# A nanobody against a DUF2624 domain-containing protein

A methionine near the N-terminus of the target, a DUF2624 domain-containing protein, offers a long, flexible, nonpolar side chain to a 123-residue nanobody. Every structure and binding outcome here is computed, not measured.

Target sequence: MENVHPMIQQIVNQRINQVTADELYQQAVQFGIPISKDQAARVAGRVHGKNINLFDSAGQKTLRQILVEELGQNMAERLNRRFEELMAKYQ

Starting nanobody: QVQLQESGGGLVQPGGSLRLSCAASGDFDKIKLVGWYRQAPGHQRELVAVKSKDGSTWYTESVKGRFTISRDNARKMVYLQMNSLKPEDTAVYYCNALRRNPDSPRGRFDDYWGQGTQVTVSS

Co-folded model of the target and the binder:
Amino acid sequence: MENVHPMIQQIVNQRINQVTADELYQQAVQFGIPISKDQAARVAGRVHGKNINLFDSAGQKTLRQILVEELGQNMAERLNRRFEELMAKYQ
Amino acid sequence: QVQLQESGGGLVQPGGSLRLSCAASGDFDKIKLVGWYRQAPGHQRELVAVKSKDGSTWYTESVKGRFTISRDNARKMVYLQMNSLKPEDTAVYYCNALRRNPDSPRGRFDDYWGQGTQVTVSS
């Protein structure tokens, strides 16, 4: 995670911190992760504007807590595993 | 391989504009991200703007609304349009590009840099 190039980190962080409910819902549908539109709206609302840094431990903890509280443990772990798989391509 | 060469720097008054150009040679169509860094004397180099191949952009807060990064694939050029320039924008500006190397065992990026172009905004 910390070996990811700074340009990539900024693009990823920006996309996460600007995610809309519709974008999150559509991405979940595309990846077969069954969340509701209400869940997507609550996650997007809690993430937006928090300046979460996915490339440090505090930001990862904050995002994980939001996902667990709004989606439950199972869905939160599935989303985290998908993100880790994607980021491994950039190390 | 990719080589990058910046141009378009110079001396400009506060409130003025400059367009920096970054000419690429080589495999430009495989570049995934382009960006601009700057370094002022006595400061660490800082990332200013990023553009991904899919069109996403990022800007550091101090330049949002004033700077625009763009990419012309046909001409193999990266640009930084700098408007409403301030003395604190004075720095050497560097073009940076990342190419995915498919032959890398880990899929690592190749990281290419230009030599820099000086921008000076007089107070």

Numbering is sequential along each chain, with no antibody scheme. The methionine is the target's M7, in a helical stretch with P6, I8, Q10, I11, Q14 and R15. Target H5 lies just before it, and A88, K89, Y90 and Q91 end the chain.

All substitutions are in the binder. Each step is compared with the reference, the best design so far, which is initially the starting nanobody.

## Along the target's N-terminal helix

Step 1. Does V50M in CDR2 make the binder attach better?

Result: No, it is predicted to attach far less well. V50 rests against target M7 and I11, whereas the variant has no reliable docked position. The longer methionine probably overfills a snug space.

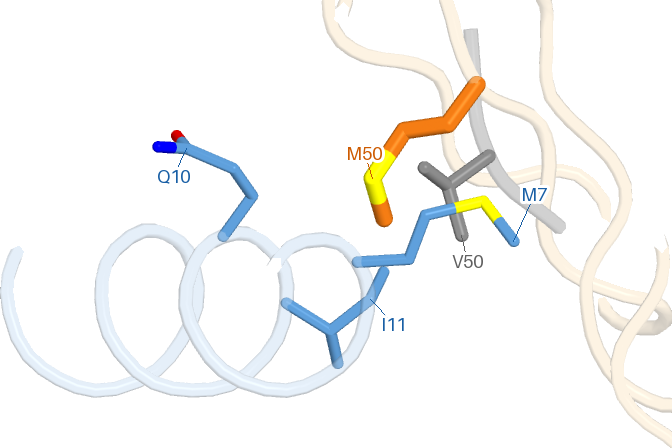
V50M beside target M7, Q10 and I11, with the old side chain gray, the new one orange and target residues blue. Dashes in these pictures mark polar contacts in a single prediction; the description keeps to bonds found in a majority of the models.

Step 2. What does L33W + L98N do to binding?

Result: Predicted binding becomes much weaker. L33 in CDR1 and L98 in CDR3 both cover target M7 and I8, and L98 also meets H5. The variant cannot be placed with confidence. Either a bulky ring or a polar amide could disturb this nonpolar patch.

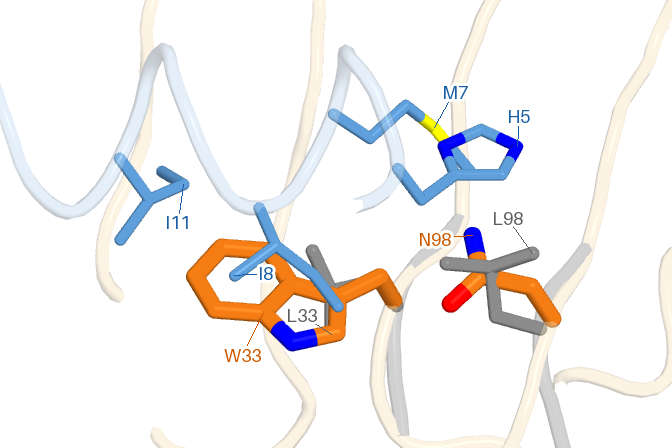
L33W + L98N laid onto the earlier pose, with target H5, M7, I8 and I11.

Step 3. Is D54N + S56R + L98M enhancing, neutral or detrimental?

Result: Detrimental to predicted affinity. In CDR2, N54 loses the salt bridge to target R15, and R56 replaces serine's hydrogen bond to R15 with packing that brings like charges together. M98 keeps target H5 and I8 but loses M7. Charge mismatch is a plausible cause, though no substitution is isolated.

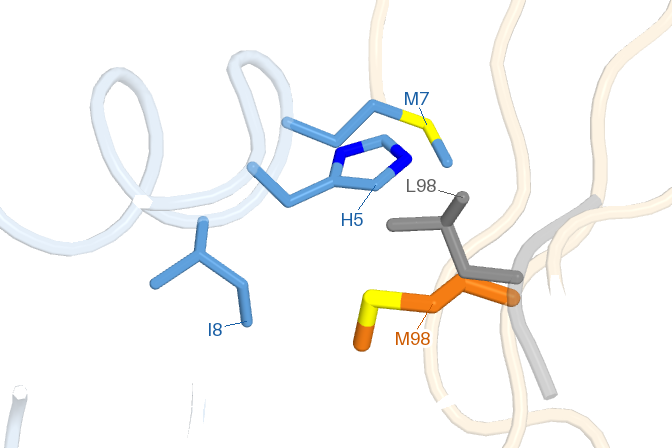
L98M with target H5, M7 and I8.

Step 4. How does the V50L variant compare with the reference?

Result: It is predicted to bind more weakly. Leucine keeps target M7 and I11 and adds Q10, but framework L47 loses target P6. As with methionine, extra length seems to disturb the fit.

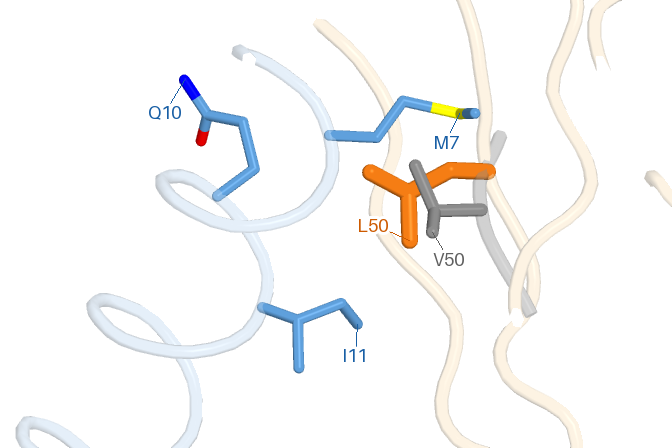
V50L with target M7, Q10 and I11.

Step 5. Does G35Y + T57V improve attachment?

Result: No, modelled attachment is far poorer, with no dependable arrangement. G35 in CDR1 grazes target M7, so a tyrosine may have no room. T57 in CDR2 forms a backbone hydrogen bond with target Q14, which valine could in principle keep. Crowding at 35 is the likelier explanation, but is unproven.

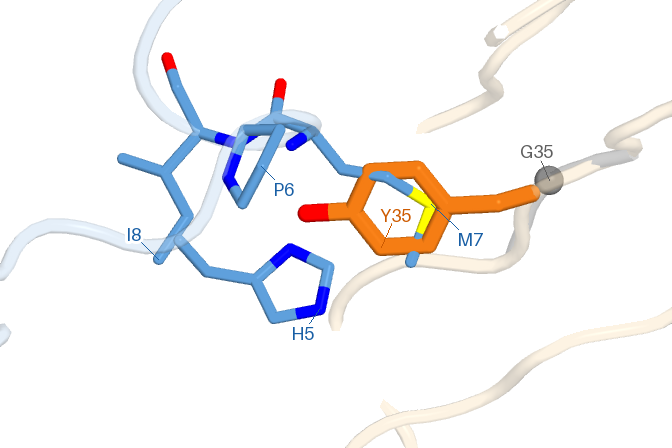
G35Y laid onto the earlier pose, with target H5, P6, M7 and I8.

## The polar rim

Step 6. What consequence does D110Y + D111E in CDR3 have?

Result: Essentially none for predicted binding. The longer E111 turns a glancing contact with target H5 into a hydrogen bond, while neither residue at 110 holds the target. An exposed hydrogen bond competes with water and may add little.

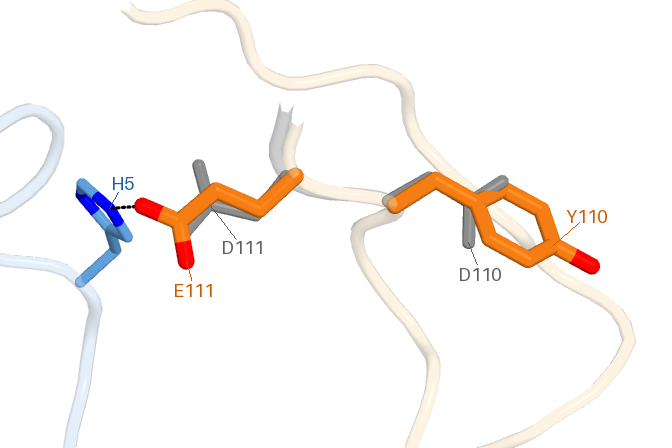
D110Y + D111E with target H5.

Step 7. How would you classify K32D in CDR1?

Result: Neutral in the prediction. Neither lysine nor aspartate makes a lasting target contact, which may explain why reversing the charge matters so little.

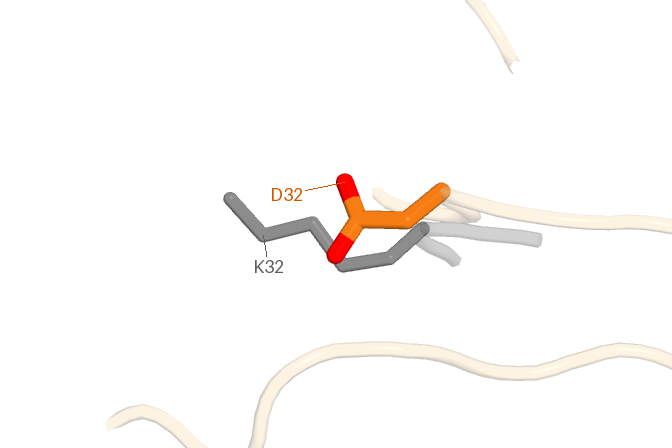
K32D, with no target residue close enough to draw.

Step 8. How does T57M + W58N + F109L bind relative to the reference?

Result: More weakly, as modelled. M57 loses the backbone hydrogen bond with target Q14. N58 in CDR2 still meets target Q10 and Q14, now hydrogen-bonding to the Q10 backbone, but offers much less surface than tryptophan. L109 in CDR3 retains phenylalanine's contacts with target I8 and Y90. The CDR2 changes are plausible, unconfirmed causes.

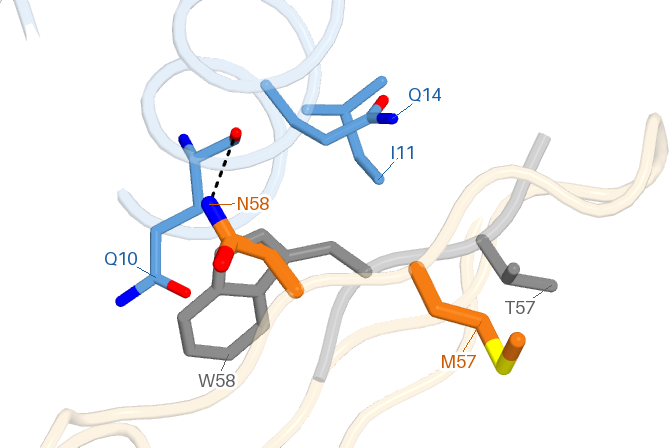
T57M + W58N with target Q10, I11 and Q14.

Step 9. Does R100F + D111E in CDR3 help the binder attach?

Result: No, predicted attachment is about as before. E111 again hydrogen-bonds to target H5, F100 gives up arginine's faint touch on target Y90, and binder S56 loses its bond to target R15. The starting nanobody remains the reference.

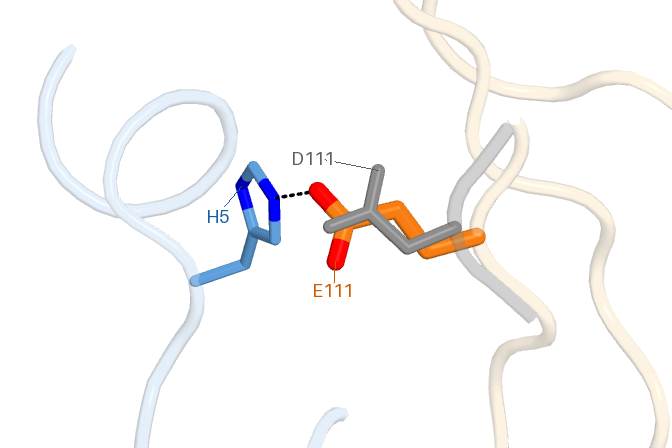
D111E with target H5.

## Side chains facing target I8 and I11

Step 10. What does L33V + S56T do to binding?

Result: Predicted binding becomes stronger, and this variant becomes the reference. T56 keeps the hydrogen bond to target R15 and, with its added methyl group, packs against I11 and Q14. The shorter V33 keeps target M7 but releases I8. Binder Y37, S52 and R100 gain packing with target M7, I11 and Y90, respectively. The surfaces seem to settle closer, though either substitution could be responsible.

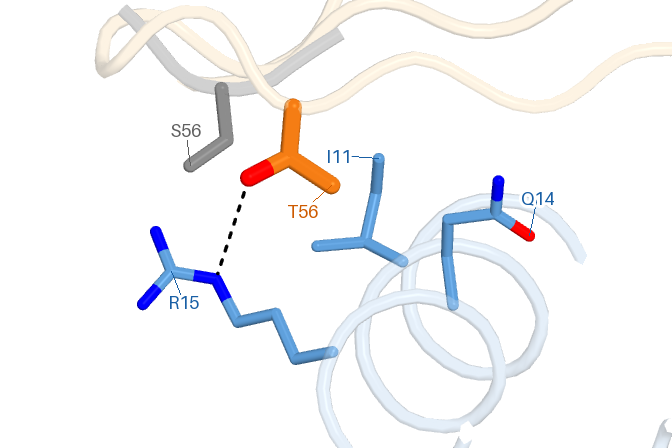
S56T with target I11, Q14 and R15.

Step 11. Is L98S enhancing, neutral or detrimental?

Result: Strongly detrimental to predicted affinity. Leucine covers target H5, M7 and I8, while the serine variant finds no convincing binding mode. A small polar side chain probably leaves this patch uncovered, as asparagine may have in step 2.

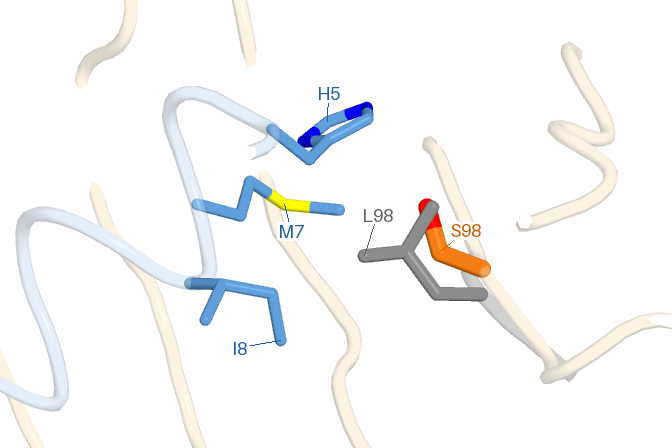
L98S laid onto the earlier pose, with target H5, M7 and I8.

Step 12. How does F109A compare with the reference?

Result: It is predicted to bind more tightly and is carried forward. Alanine gives up target I8, keeps Y90 and forms a main-chain hydrogen bond with K89. Binder V33 regains target I8, while R100 loses Y90. Removing the ring may let CDR3 approach the target's backbone.

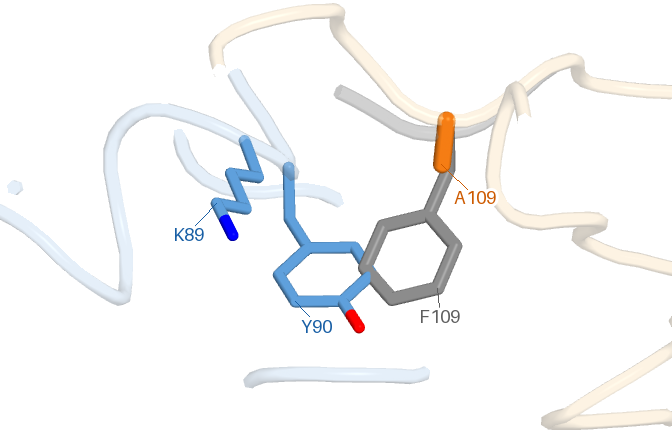
F109A with target K89 and Y90, the old binder laid onto the new pose.

Step 13. Does S52H + T57S + L98Y improve attachment?

Result: No, predicted attachment is much poorer. H52 in CDR2 keeps target I11 and adds a hydrogen bond to R15, but S57 only brushes Q14. Y98 reaches target Y90 and the Q91 backbone while leaving M7, and binder A109 loses both K89 and Y90. The tyrosine may displace CDR3, although its effect is not isolated.

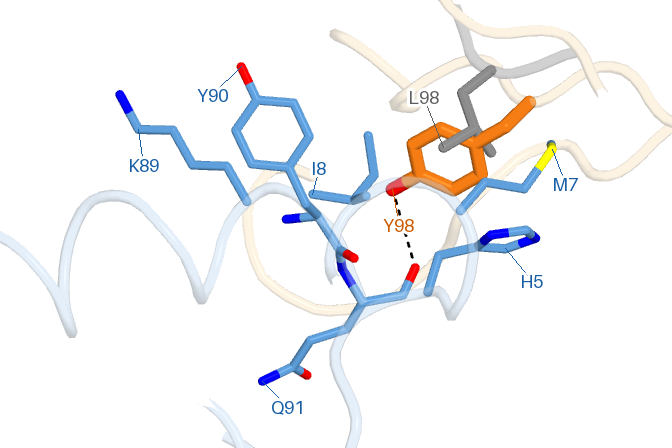
L98Y with target H5, M7, I8, K89, Y90 and Q91.

## CDR3 and the target's chain ends

Step 14. What consequence does N96G + G107R have?

Result: Predicted binding becomes weaker. Glycine removes N96's hydrogen bond to target H5 and its packing against M7. G107 skims target K89, but arginine finds no stable partner. Binder L98 also loses M7, and A109 its bond to K89. A cavity at 96 or an altered loop shape could explain the loss.

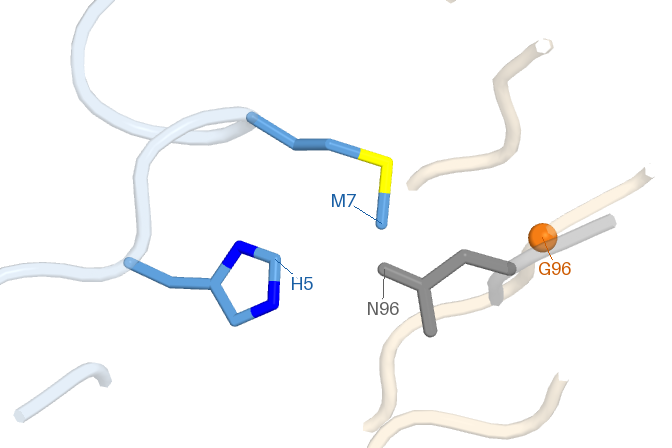
N96G with target H5 and M7.

Step 15. How would you classify G35K + G107A?

Result: Strongly detrimental in the prediction, with no trustworthy complex. The glycines lightly touch target M7 and K89, respectively. Lysine could force bulk and charge against M7, echoing step 5, but alanine could also strain CDR3.

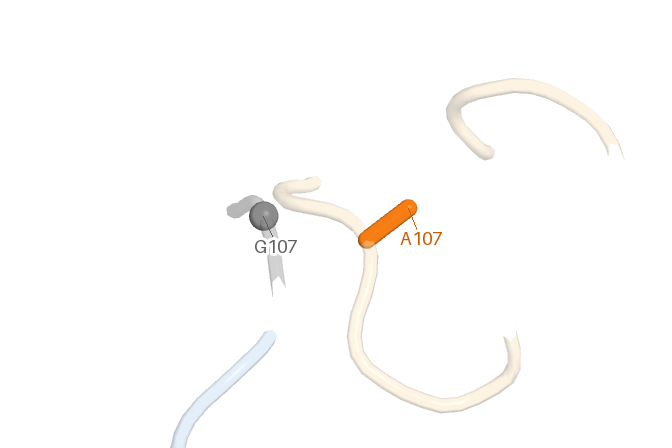
G107A laid onto the earlier pose, with no target residue close enough to draw.

Step 16. How does K32D + S104A + D110Y bind relative to the reference?

Result: More tightly, by prediction, so it becomes the reference. A104 packs against target A88 and K89, where serine had no lasting contact. D32 rests on target Y90, which lysine only grazed, and Y110 stays unengaged. Binder R100 now packs and hydrogen-bonds with Y90, N101 takes over the main-chain bond to K89 from A109, and L98 loses target M7. S104A is a tempting explanation, since the other two appeared in neutral steps, but those used an earlier reference.

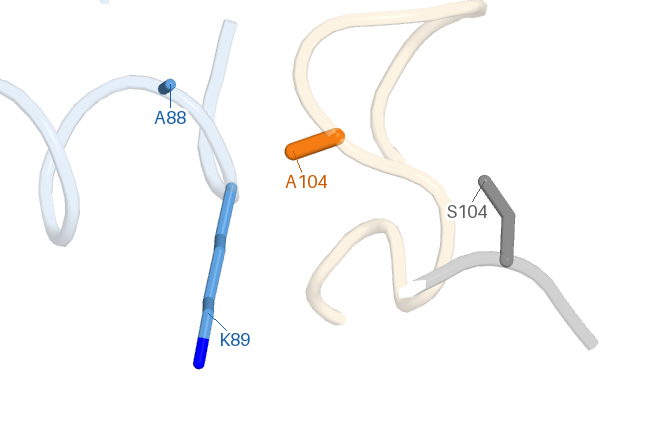
S104A with target A88 and K89, the old binder laid onto the new pose.

Step 17. Does D103R make the binder attach better?

Result: No, predicted attachment is about the same. Neither side chain engages the target steadily, and the reference stays.

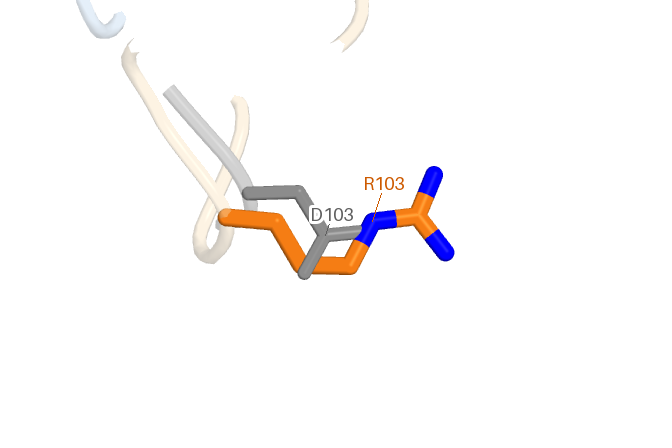
D103R, with no target residue close enough to draw.

## What the target wants

The best design comes from step 16 and carries K32D + L33V + S56T + S104A + F109A + D110Y. It is predicted to bind far better than the start, with a confidently modelled interface.

Final nanobody: QVQLQESGGGLVQPGGSLRLSCAASGDFDKIDVVGWYRQAPGHQRELVAVKSKDGTTWYTESVKGRFTISRDNARKMVYLQMNSLKPEDTAVYYCNALRRNPDAPRGRAYDYWGQGTQVTVSS

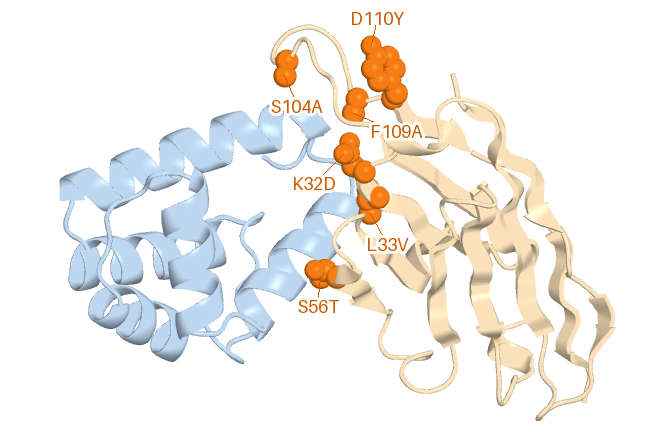
The final complex, with the target pale blue, the binder pale orange and side chains that differ from the start as orange spheres.

Around target M7, I8 and I11, the predictions favor closely fitted nonpolar side chains: binder V33, L47, V50 and L98, alongside N96 and a glycine at 35. At target R15 they favor an acid at binder 54 and a small hydroxyl-bearing residue at 56, with W58 against target Q10. Toward target A88 to Q91, they favor alanine at binder 109, and probably 104, in a loop that makes main-chain hydrogen bonds. Binder 103, 110 and 111 appear tolerant.

The predictions argue against longer side chains at binder 50 and small polar ones at 98. With less certainty, because these came in combinations, they also discourage bulk at 33 or 35 and positive charge facing target R15.